# Substitutions in a nanobody against a DUF4926 domain-containing protein

Target sequence, from a DUF4926 domain-containing protein of Eubacteriales: MLKLFDTVTLKNDDPETGVKAGTEGTIVDVLGNGKAFTVEFFDEDGNTIEASLYTEYTPAQLQKVETALTLT

Starting nanobody (VHH) sequence: QVQLQESGGGSVQAGGSLTLSCAASGYTLSTNNVGWFRQAPGKENEGVAAIIRAGGYTTYADSVKGRFTISRDNAKDTVYLRMNSLKPEDTAIYYCASMELGAGSTPVWNYWGQGTQVTVSS

Predicted starting complex, target first:
Amino acid sequence: MLKLFDTVTLKNDDPETGVKAGTEGTIVDVLGNGKAFTVEFFDEDGNTIEASLYTEYTPAQLQKVETALTLT
Amino acid sequence: QVQLQESGGGSVQAGGSLTLSCAASGYTLSTNNVGWFRQAPGKENEGVAAIIRAGGYTTYADSVKGRFTISRDNAKDTVYLRMNSLKPEDTAIYYCASMELGAGSTPVWNYWGQGTQVTVSS
Repeated sequence: MLKLFDTVTLKNDDPETGVKAGTEGTIVDVLGNGKAFTVEFFDEDGNTIEASLYTEYTPAQLQKVETALTLT
Repeated sequence: QVQLQESGGGSVQAGGSLTLSCAASGYTLSTNNVGWFRQAPGKENEGVAAIIRAGGYTTYADSVKGRFTISRDNAKDTVYLRMNSLKPEDTAIYYCASMELGAGSTPVWNYWGQGTQVTVSS
């Protein structure tokens, strides 16, 4: 289950924002009780792809990255 | 070496207010994503609020929207969490965290403070 501040990748190219499949990002908003998300995606240099902040993504478009399971 | 340090925690009655602060050494908060997380006894760590380096975008967990405000003072390089209308369910250890970003890096919350306790009595 995806939650706020999880690390994810985009499964397929999003032509509306130009974000490519495999791009990594952070969930920054959870909408509709988990039915949609706002994701801050980062380009190859680690810069925010700002268009992604104004786009909603579904759980089906996102793949959770297991990065921080032991940090608590 | 990067170190984050929270301050401002304490005990208040329900309906009260507290402001938490996060300061860093070896790291610049004002040019990075900074977030607040919390962990209550017996619960998983949860994200509370973040301020995003891009345009100062702020975001909040639904459980705190309208009650908590995250802000950043760039002159002091300090991030704040103003907590109003506190409820007993806000009782937790609150952590400041920041993200390592850059070419080839996976965007994860790498840097964490030691936490500050917030206790809200009914």

The site was largely a set of target strands, presenting hydrophobic Phe5, Val28 and Phe42 alongside acidic Glu24, Asp29 and Glu40. Beside them lay a loop from Glu44 to Thr48 and a helical stretch carrying Glu50, Leu53 and Tyr54. The binder approached with its three CDR loops and some framework residues.

Numbering runs sequentially along each chain and follows no antibody scheme. All structures and binding outcomes here were computed, and none was measured.

## Step 1: Arg53His/Gly102Asp/Ser105Asp

Relative to the starting design, Arg53His/Gly102Asp/Ser105Asp was likely neutral for binding. In CDR2, histidine lost the arginine's hydrogen bond to the backbone of target Gly46. In CDR3, Asp102 gave up a faint contact with target Asp45 and Gly46, while Asp105 still brushed target Glu24. These contacts seemed dispensable, and the starting design was retained.

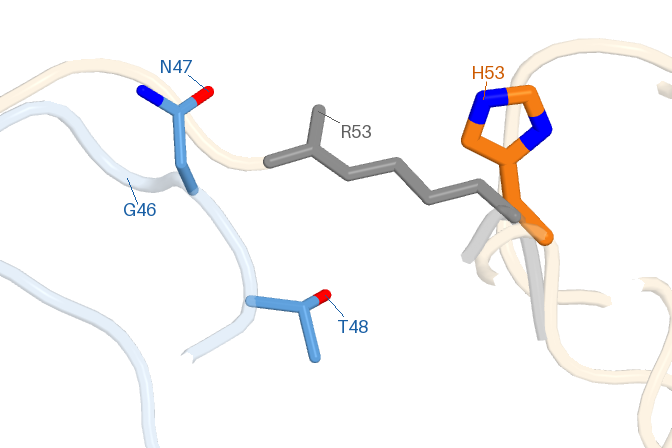
Arg53His, with the old side chain in gray, the new one in orange and target Gly46, Asn47 and Thr48 in blue. Each close-up shows one of several predicted models, with close polar atoms joined by dashes; only those that persist from model to model count as bonds in the text.

## Step 2: Thr59Leu

The change was Thr59Leu, and the predicted hold on the target was looser. Leucine in this CDR2 position still packed against target Phe5 and Val28, but had no hydroxyl to bond with the Val28 backbone. The binder's Asn33 and Lys65 also lost their polar links to target Glu40 and Asp29, suggesting that threonine helped seat the wider interface.

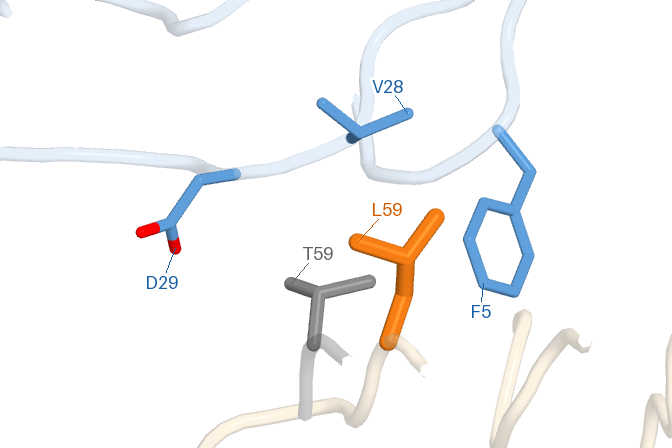
Thr59Leu beside target Phe5, Val28 and Asp29.

## Step 3: Asn33His/Thr59Lys/Ala103Asn

Compared with the starting design, Asn33His/Thr59Lys/Ala103Asn produced weaker predicted binding. His33 in CDR1 kept the hydrogen bond to target Glu40, and Asn103 in CDR3 only grazed target Asp45. Lys59 lost both the packing on target Phe5 and the backbone bond to Val28, while binder Thr106 came away from target Glu24. Losing Thr59 was a plausible cause, though not isolated here.

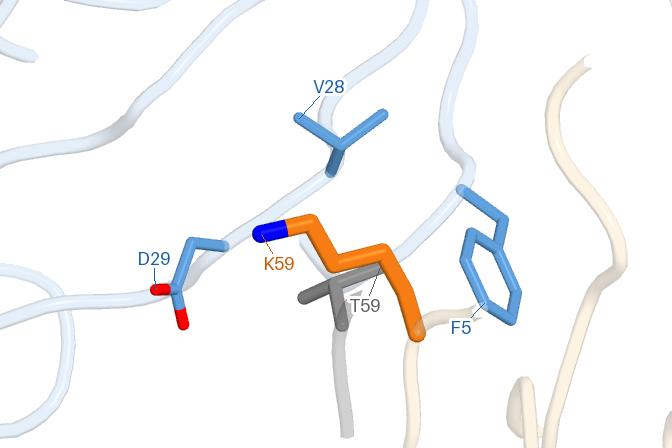
Thr59Lys beside target Phe5, Val28 and Asp29.

## Step 4: Ile52Leu

Introducing Ile52Leu improved predicted binding, and this became the best design so far. Isoleucine in CDR2 had packed against target Val28 and Glu40. Leucine kept only Val28, but binder Trp109 gained packing on target Thr26. Since the two residues are isomers, the benefit probably came from shape: leucine branches farther from the backbone.

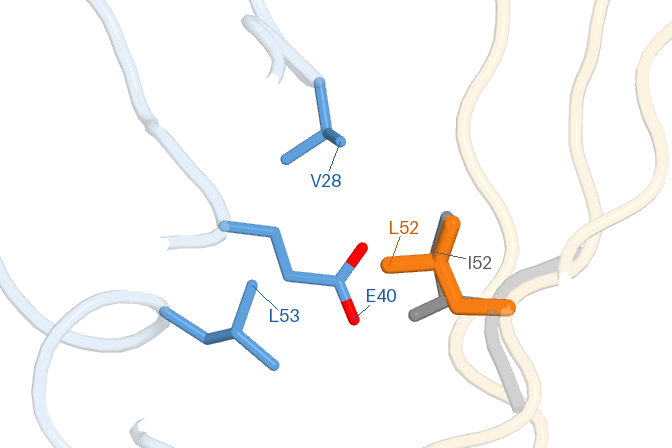
Ile52Leu among target Val28, Glu40 and Leu53.

## Step 5: Ser105Ala

Ser105Ala probably left the binder holding the target just as tightly, by prediction, and was not kept. Either residue merely brushed target Glu24, so the serine hydroxyl apparently contributed little. Binder Trp109 lost its contact with target Thr26 at no evident cost.

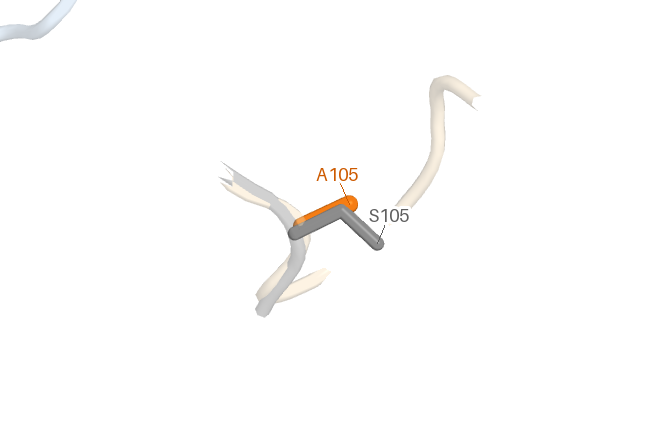
Ser105Ala, with no target residue near enough to be drawn.

## Step 6: Leu52Lys/Arg53Val/Gly104Asp

Against the best design so far, Leu52Lys/Arg53Val/Gly104Asp was predicted to be strongly detrimental. Lys52 traded packing on target Val28 for packing and a salt bridge with Glu40. Val53 lost the bond to target Gly46, Asp104 lost a light touch on target Glu44, and binder Ala103 lost its backbone bond to target Asp45. The new salt bridge evidently did not offset the combined changes.

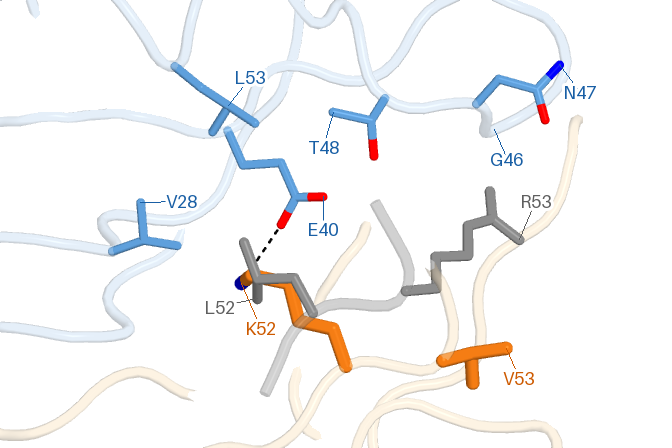
Leu52Lys and Arg53Val near target Val28, Glu40 and Gly46.

## Step 7: Leu52Phe/Gly55Leu/Gly56Asp

With Leu52Phe/Gly55Leu/Gly56Asp, all in CDR2, the modelled grip loosened. Phe52 reached target Phe5 as well as Val28, Leu55 gained packing on target Glu50, and position 56 remained out of contact. However, binder Tyr57 left target Leu53. The bulky ring or the loss of a flexible glycine may have shifted the loop.

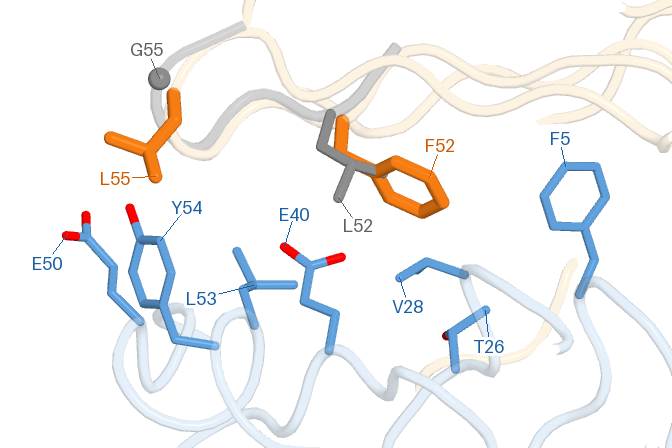
Leu52Phe and Gly55Leu near target Phe5, Val28, Glu50 and Leu53.

## Step 8: Arg53Lys

Arg53Lys gave predicted binding equivalent to the best design so far and was not adopted. Lysine kept the positive charge but lost the bond to target Gly46, and binder Ala103 lost its backbone bond to target Asp45. Neither bond appeared essential.

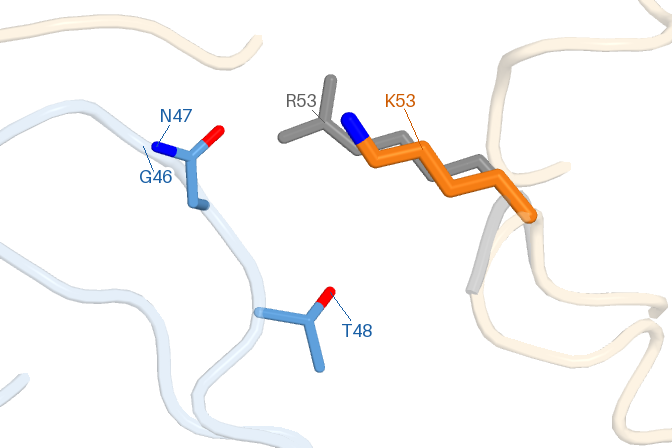
Arg53Lys beside target Gly46, Asn47 and Thr48.

## Step 9: Gly55Leu

Introducing Gly55Leu alone raised predicted binding, and it was carried forward with Leu52. Glycine had made no lasting contact, whereas leucine packed against Glu50 and Tyr54 of the target helix, probably covering previously unused surface. This suggested that the decline in step 7 arose from the accompanying substitutions.

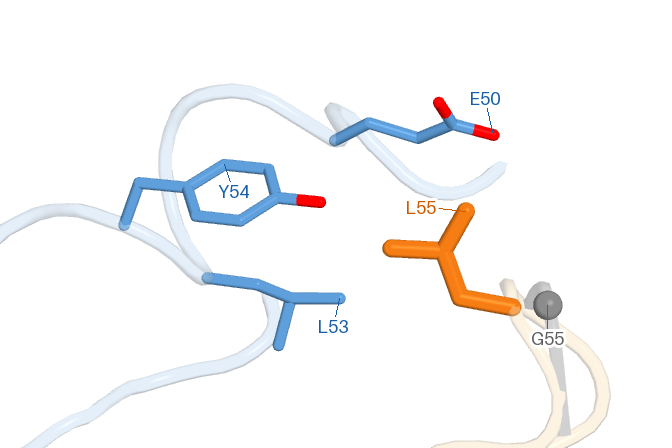
Gly55Leu against target Glu50, Leu53 and Tyr54.

## Step 10: Arg53Lys

In the design now carrying Leu55, Arg53Lys probably left binding as it was, according to the prediction. The bond to target Gly46 again disappeared, this time along with binder Val108's packing on target Thr7. Arginine stayed, although it again seemed replaceable.

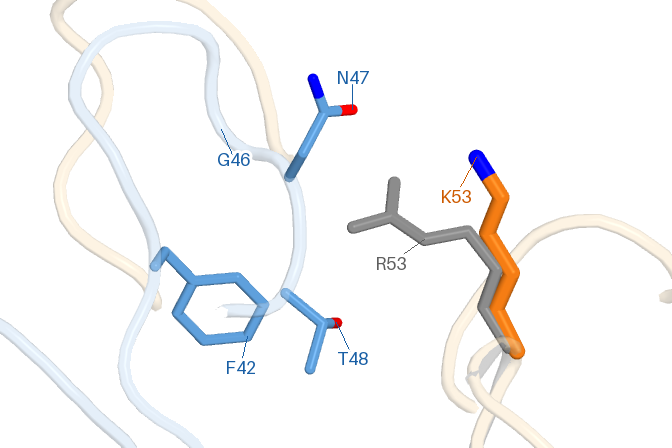
Arg53Lys near target Phe42, Gly46, Asn47 and Thr48.

## Step 11: Gly102Ser

Gly102Ser was expected to be neutral relative to the best design so far and was not kept. Serine, like glycine, only skimmed target Asp45 and Gly46, and its hydroxyl found no steady partner on the target.

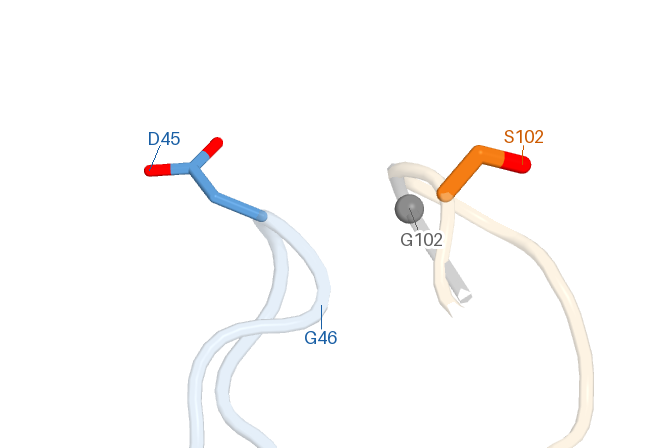
Gly102Ser beside target Asp45 and Gly46.

## Step 12: Asn32Gly/Gly102Ser/Ser105Ala

The change was Asn32Gly/Gly102Ser/Ser105Ala, and the predicted hold was tighter, so all three were carried forward. Position 32 in CDR1 had no steady target contact before or after, and the other two kept their marginal ones.

Elsewhere, binder Leu52 gained packing on target Glu40, and Gly104 formed a backbone hydrogen bond with target Glu44. Binder Ala103 lost its bond to target Asp45, and Val108 eased away from target Thr7 and Thr67. The loops may have resettled. Although both CDR3 substitutions had been neutral singly, Asn32Gly was never tried alone and could not be given the credit.

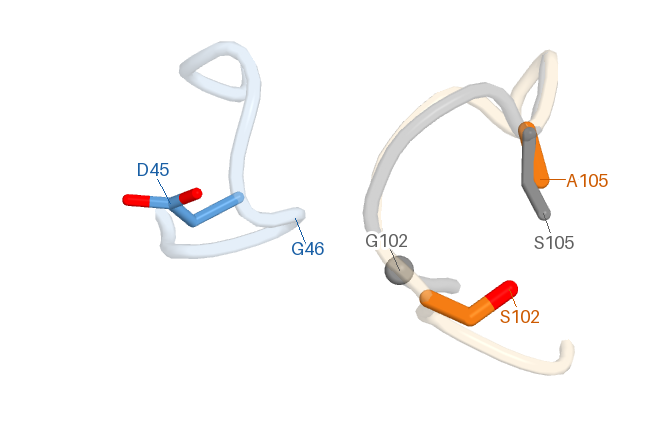
Gly102Ser and Ser105Ala, with target Asp45 and Gly46.

## Step 13: Leu52Phe/Ala105Ser/Val108Asn

Compared with that new best design, Leu52Phe/Ala105Ser/Val108Asn produced much weaker predicted binding. Phe52 retained target Val28 and Glu40, Ser105 still brushed target Glu24, and Asn108 packed on target Thr67. Binder Pro107 lost its packing on target Thr7, and Tyr57 left target Leu53, as in step 7. That recurrence hinted at crowding by Phe52 without proving it.

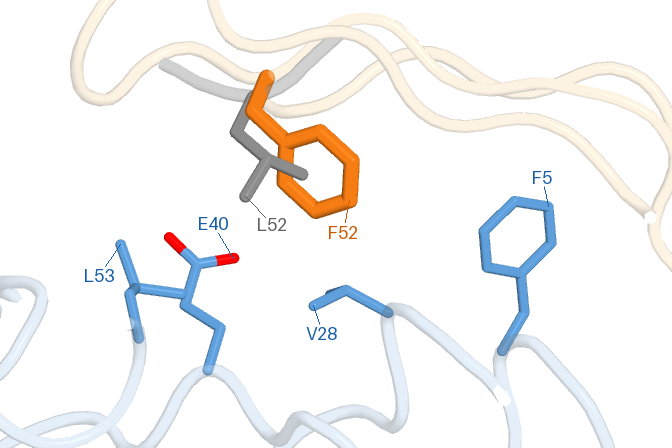
Leu52Phe among target Phe5, Val28, Glu40 and Leu53.

## Step 14: Pro107Tyr

Introducing Pro107Tyr brought a decline in predicted binding. Proline in CDR3 had nestled against target Thr7, Glu24, Gly25 and Phe42, with a backbone hydrogen bond to Thr7. Tyrosine kept Phe42 but reached toward the target loop, bonding to the backbones of Glu44 and Gly46. Binder Thr106 also lost target Glu24. The compact, rigid proline probably held this segment against the strands.

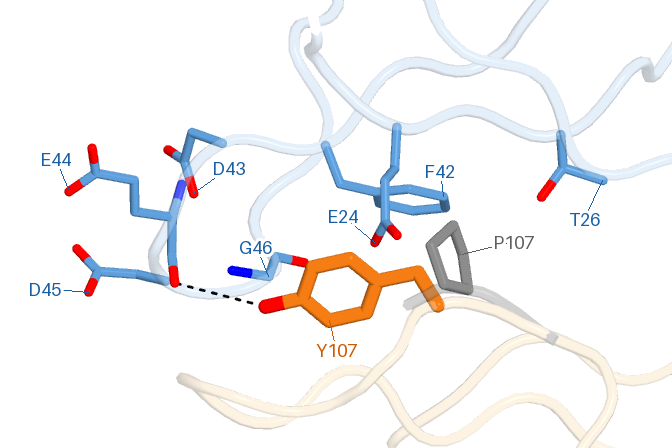
Pro107Tyr near target Glu24, Phe42, Glu44 and Gly46.

## Step 15: Asn33Ile

Asn33Ile probably left the binder attached far less tightly, as modelled. Isoleucine packed on target Phe42 but could not replace asparagine's hydrogen bond to Glu40. Binder Arg53 found new contacts with target Glu40, Phe42 and Asn47, while Ala103 and Gly104 lost their hold on target Asp45 and Glu44. A nonpolar side chain seemed poorly suited beside the Glu40 carboxylate.

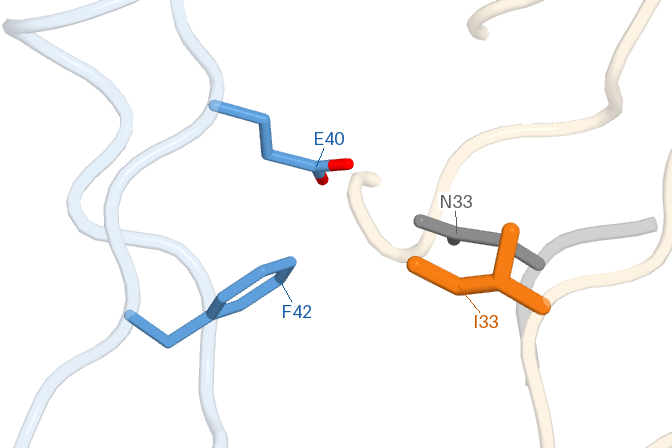
Asn33Ile beside target Glu40 and Phe42.

## Step 16: Asn33Lys/Tyr57Leu/Thr106Lys

Relative to the best design so far, Asn33Lys/Tyr57Leu/Thr106Lys was predicted to be highly detrimental. Lys33 formed a salt bridge with target Glu40 and a hydrogen bond to Thr26. Lys106 replaced threonine's hydrogen bond and packing on target Glu24 with a salt bridge. However, Leu57 hardly reached target Leu53, where tyrosine had packed, and binder Pro107 lost packing on target Thr7 and Gly25. Complementary charge apparently could not make up for poorer fit.

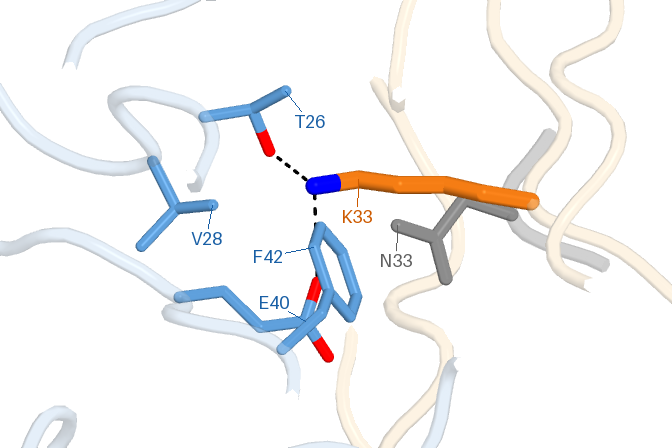
Asn33Lys near target Thr26, Val28, Glu40 and Phe42.

## Step 17: Ser102Tyr

For Ser102Tyr, the predicted hold was neither tighter nor looser, and serine stayed. Even this large ring only grazed target Asp45 and Gly46, consistent with a position at the rim of the interface. Binder Ala103 regained its bond to target Asp45 and Val108 its packing on target Thr67, without evident benefit.

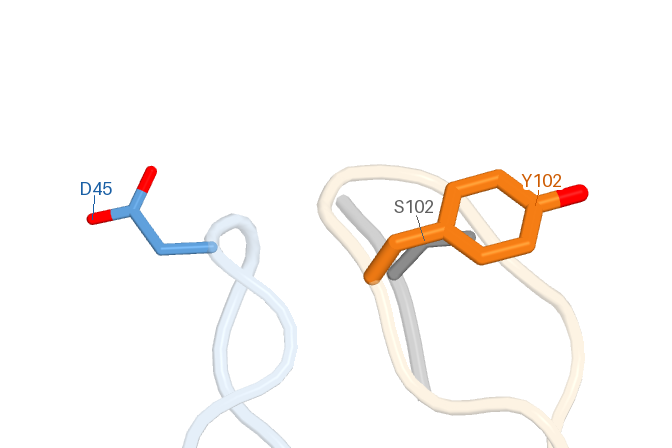
Ser102Tyr beside target Asp45.

## Step 18: Leu52Ile

Leu52Ile, restoring the original residue, produced much weaker predicted binding than the best design so far. Both isomers packed against target Val28 and Glu40, but with isoleucine, binder Tyr57 lost target Leu53. The direction agreed with step 4, though the contacts did not fully explain the size of the drop.

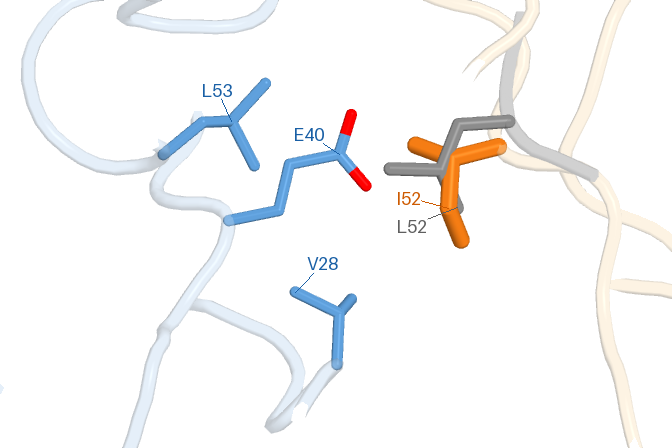
Leu52Ile among target Val28, Glu40 and Leu53.

## Step 19: Leu52Val/Ala54Pro/Trp109Tyr

Introducing Leu52Val/Ala54Pro/Trp109Tyr caused a large fall in predicted binding. The shorter Val52 kept target Glu40 but lost Val28, and Pro54 gave up alanine's packing on target Thr48. Tyr109 still packed on target Phe5 but lacked tryptophan's hydrogen bond to its backbone. Binder Gly104 and Thr106 also lost their bonds to target Glu44 and Glu24. With both CDR2 and CDR3 disturbed, no single cause could be identified.

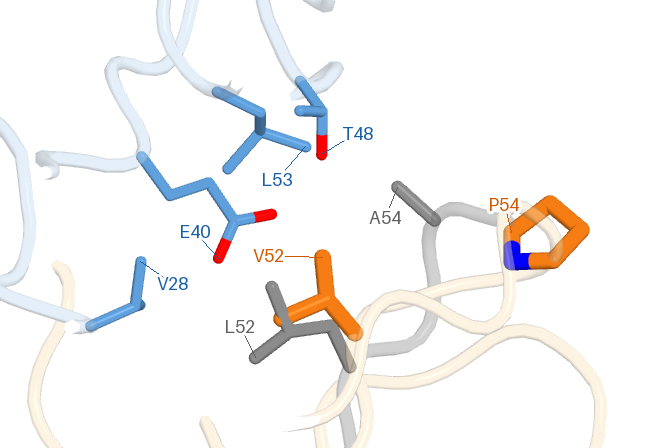
Leu52Val and Ala54Pro near target Val28, Glu40, Thr48 and Leu53.

## The final design

The best design overall came from step 12 and carried Asn32Gly/Ile52Leu/Gly55Leu/Gly102Ser/Ser105Ala. It was predicted to bind far better than the start, and its interface was modelled with confidence.

Final sequence: QVQLQESGGGSVQAGGSLTLSCAASGYTLSTGNVGWFRQAPGKENEGVAAILRALGYTTYADSVKGRFTISRDNAKDTVYLRMNSLKPEDTAIYYCASMELSAGATPVWNYWGQGTQVTVSS

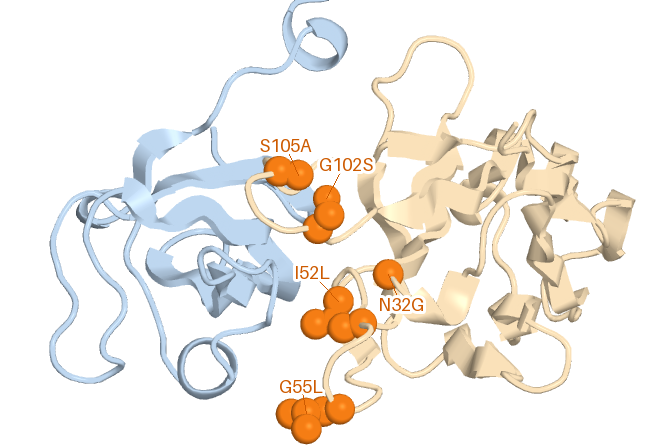
The final complex, with the target in pale blue, the binder in pale orange and side chains that differ from the start as orange spheres.

## What this target wants from a binder

The predictions favored well-fitted hydrophobic packing. Target Phe5 was covered by binder Phe37, Ala50, Thr59 and Trp109, and target Phe42 by Leu101 and Pro107. Leucine was the preferred residue at binder position 52, over target Val28 and Glu40. A second leucine at 55 engaged the target helix, with Tyr57 resting on target Leu53 nearby.

They also favored keeping compact residues at the anchoring points: binder Asn33 for target Glu40, Thr59 for the Val28 backbone, and Thr106 with Pro107 for Glu24 and Thr7. Binder positions 53, 102 and 105 were comparatively tolerant.

The changes to avoid, on these predictions, were isoleucine at 33 or 52, leucine at 59 and a bulky ring at 107. Although the site was acidic, every combination that added a lysine salt bridge was predicted to bind less well, so new charge pairs appeared to be a poor exchange for close packing.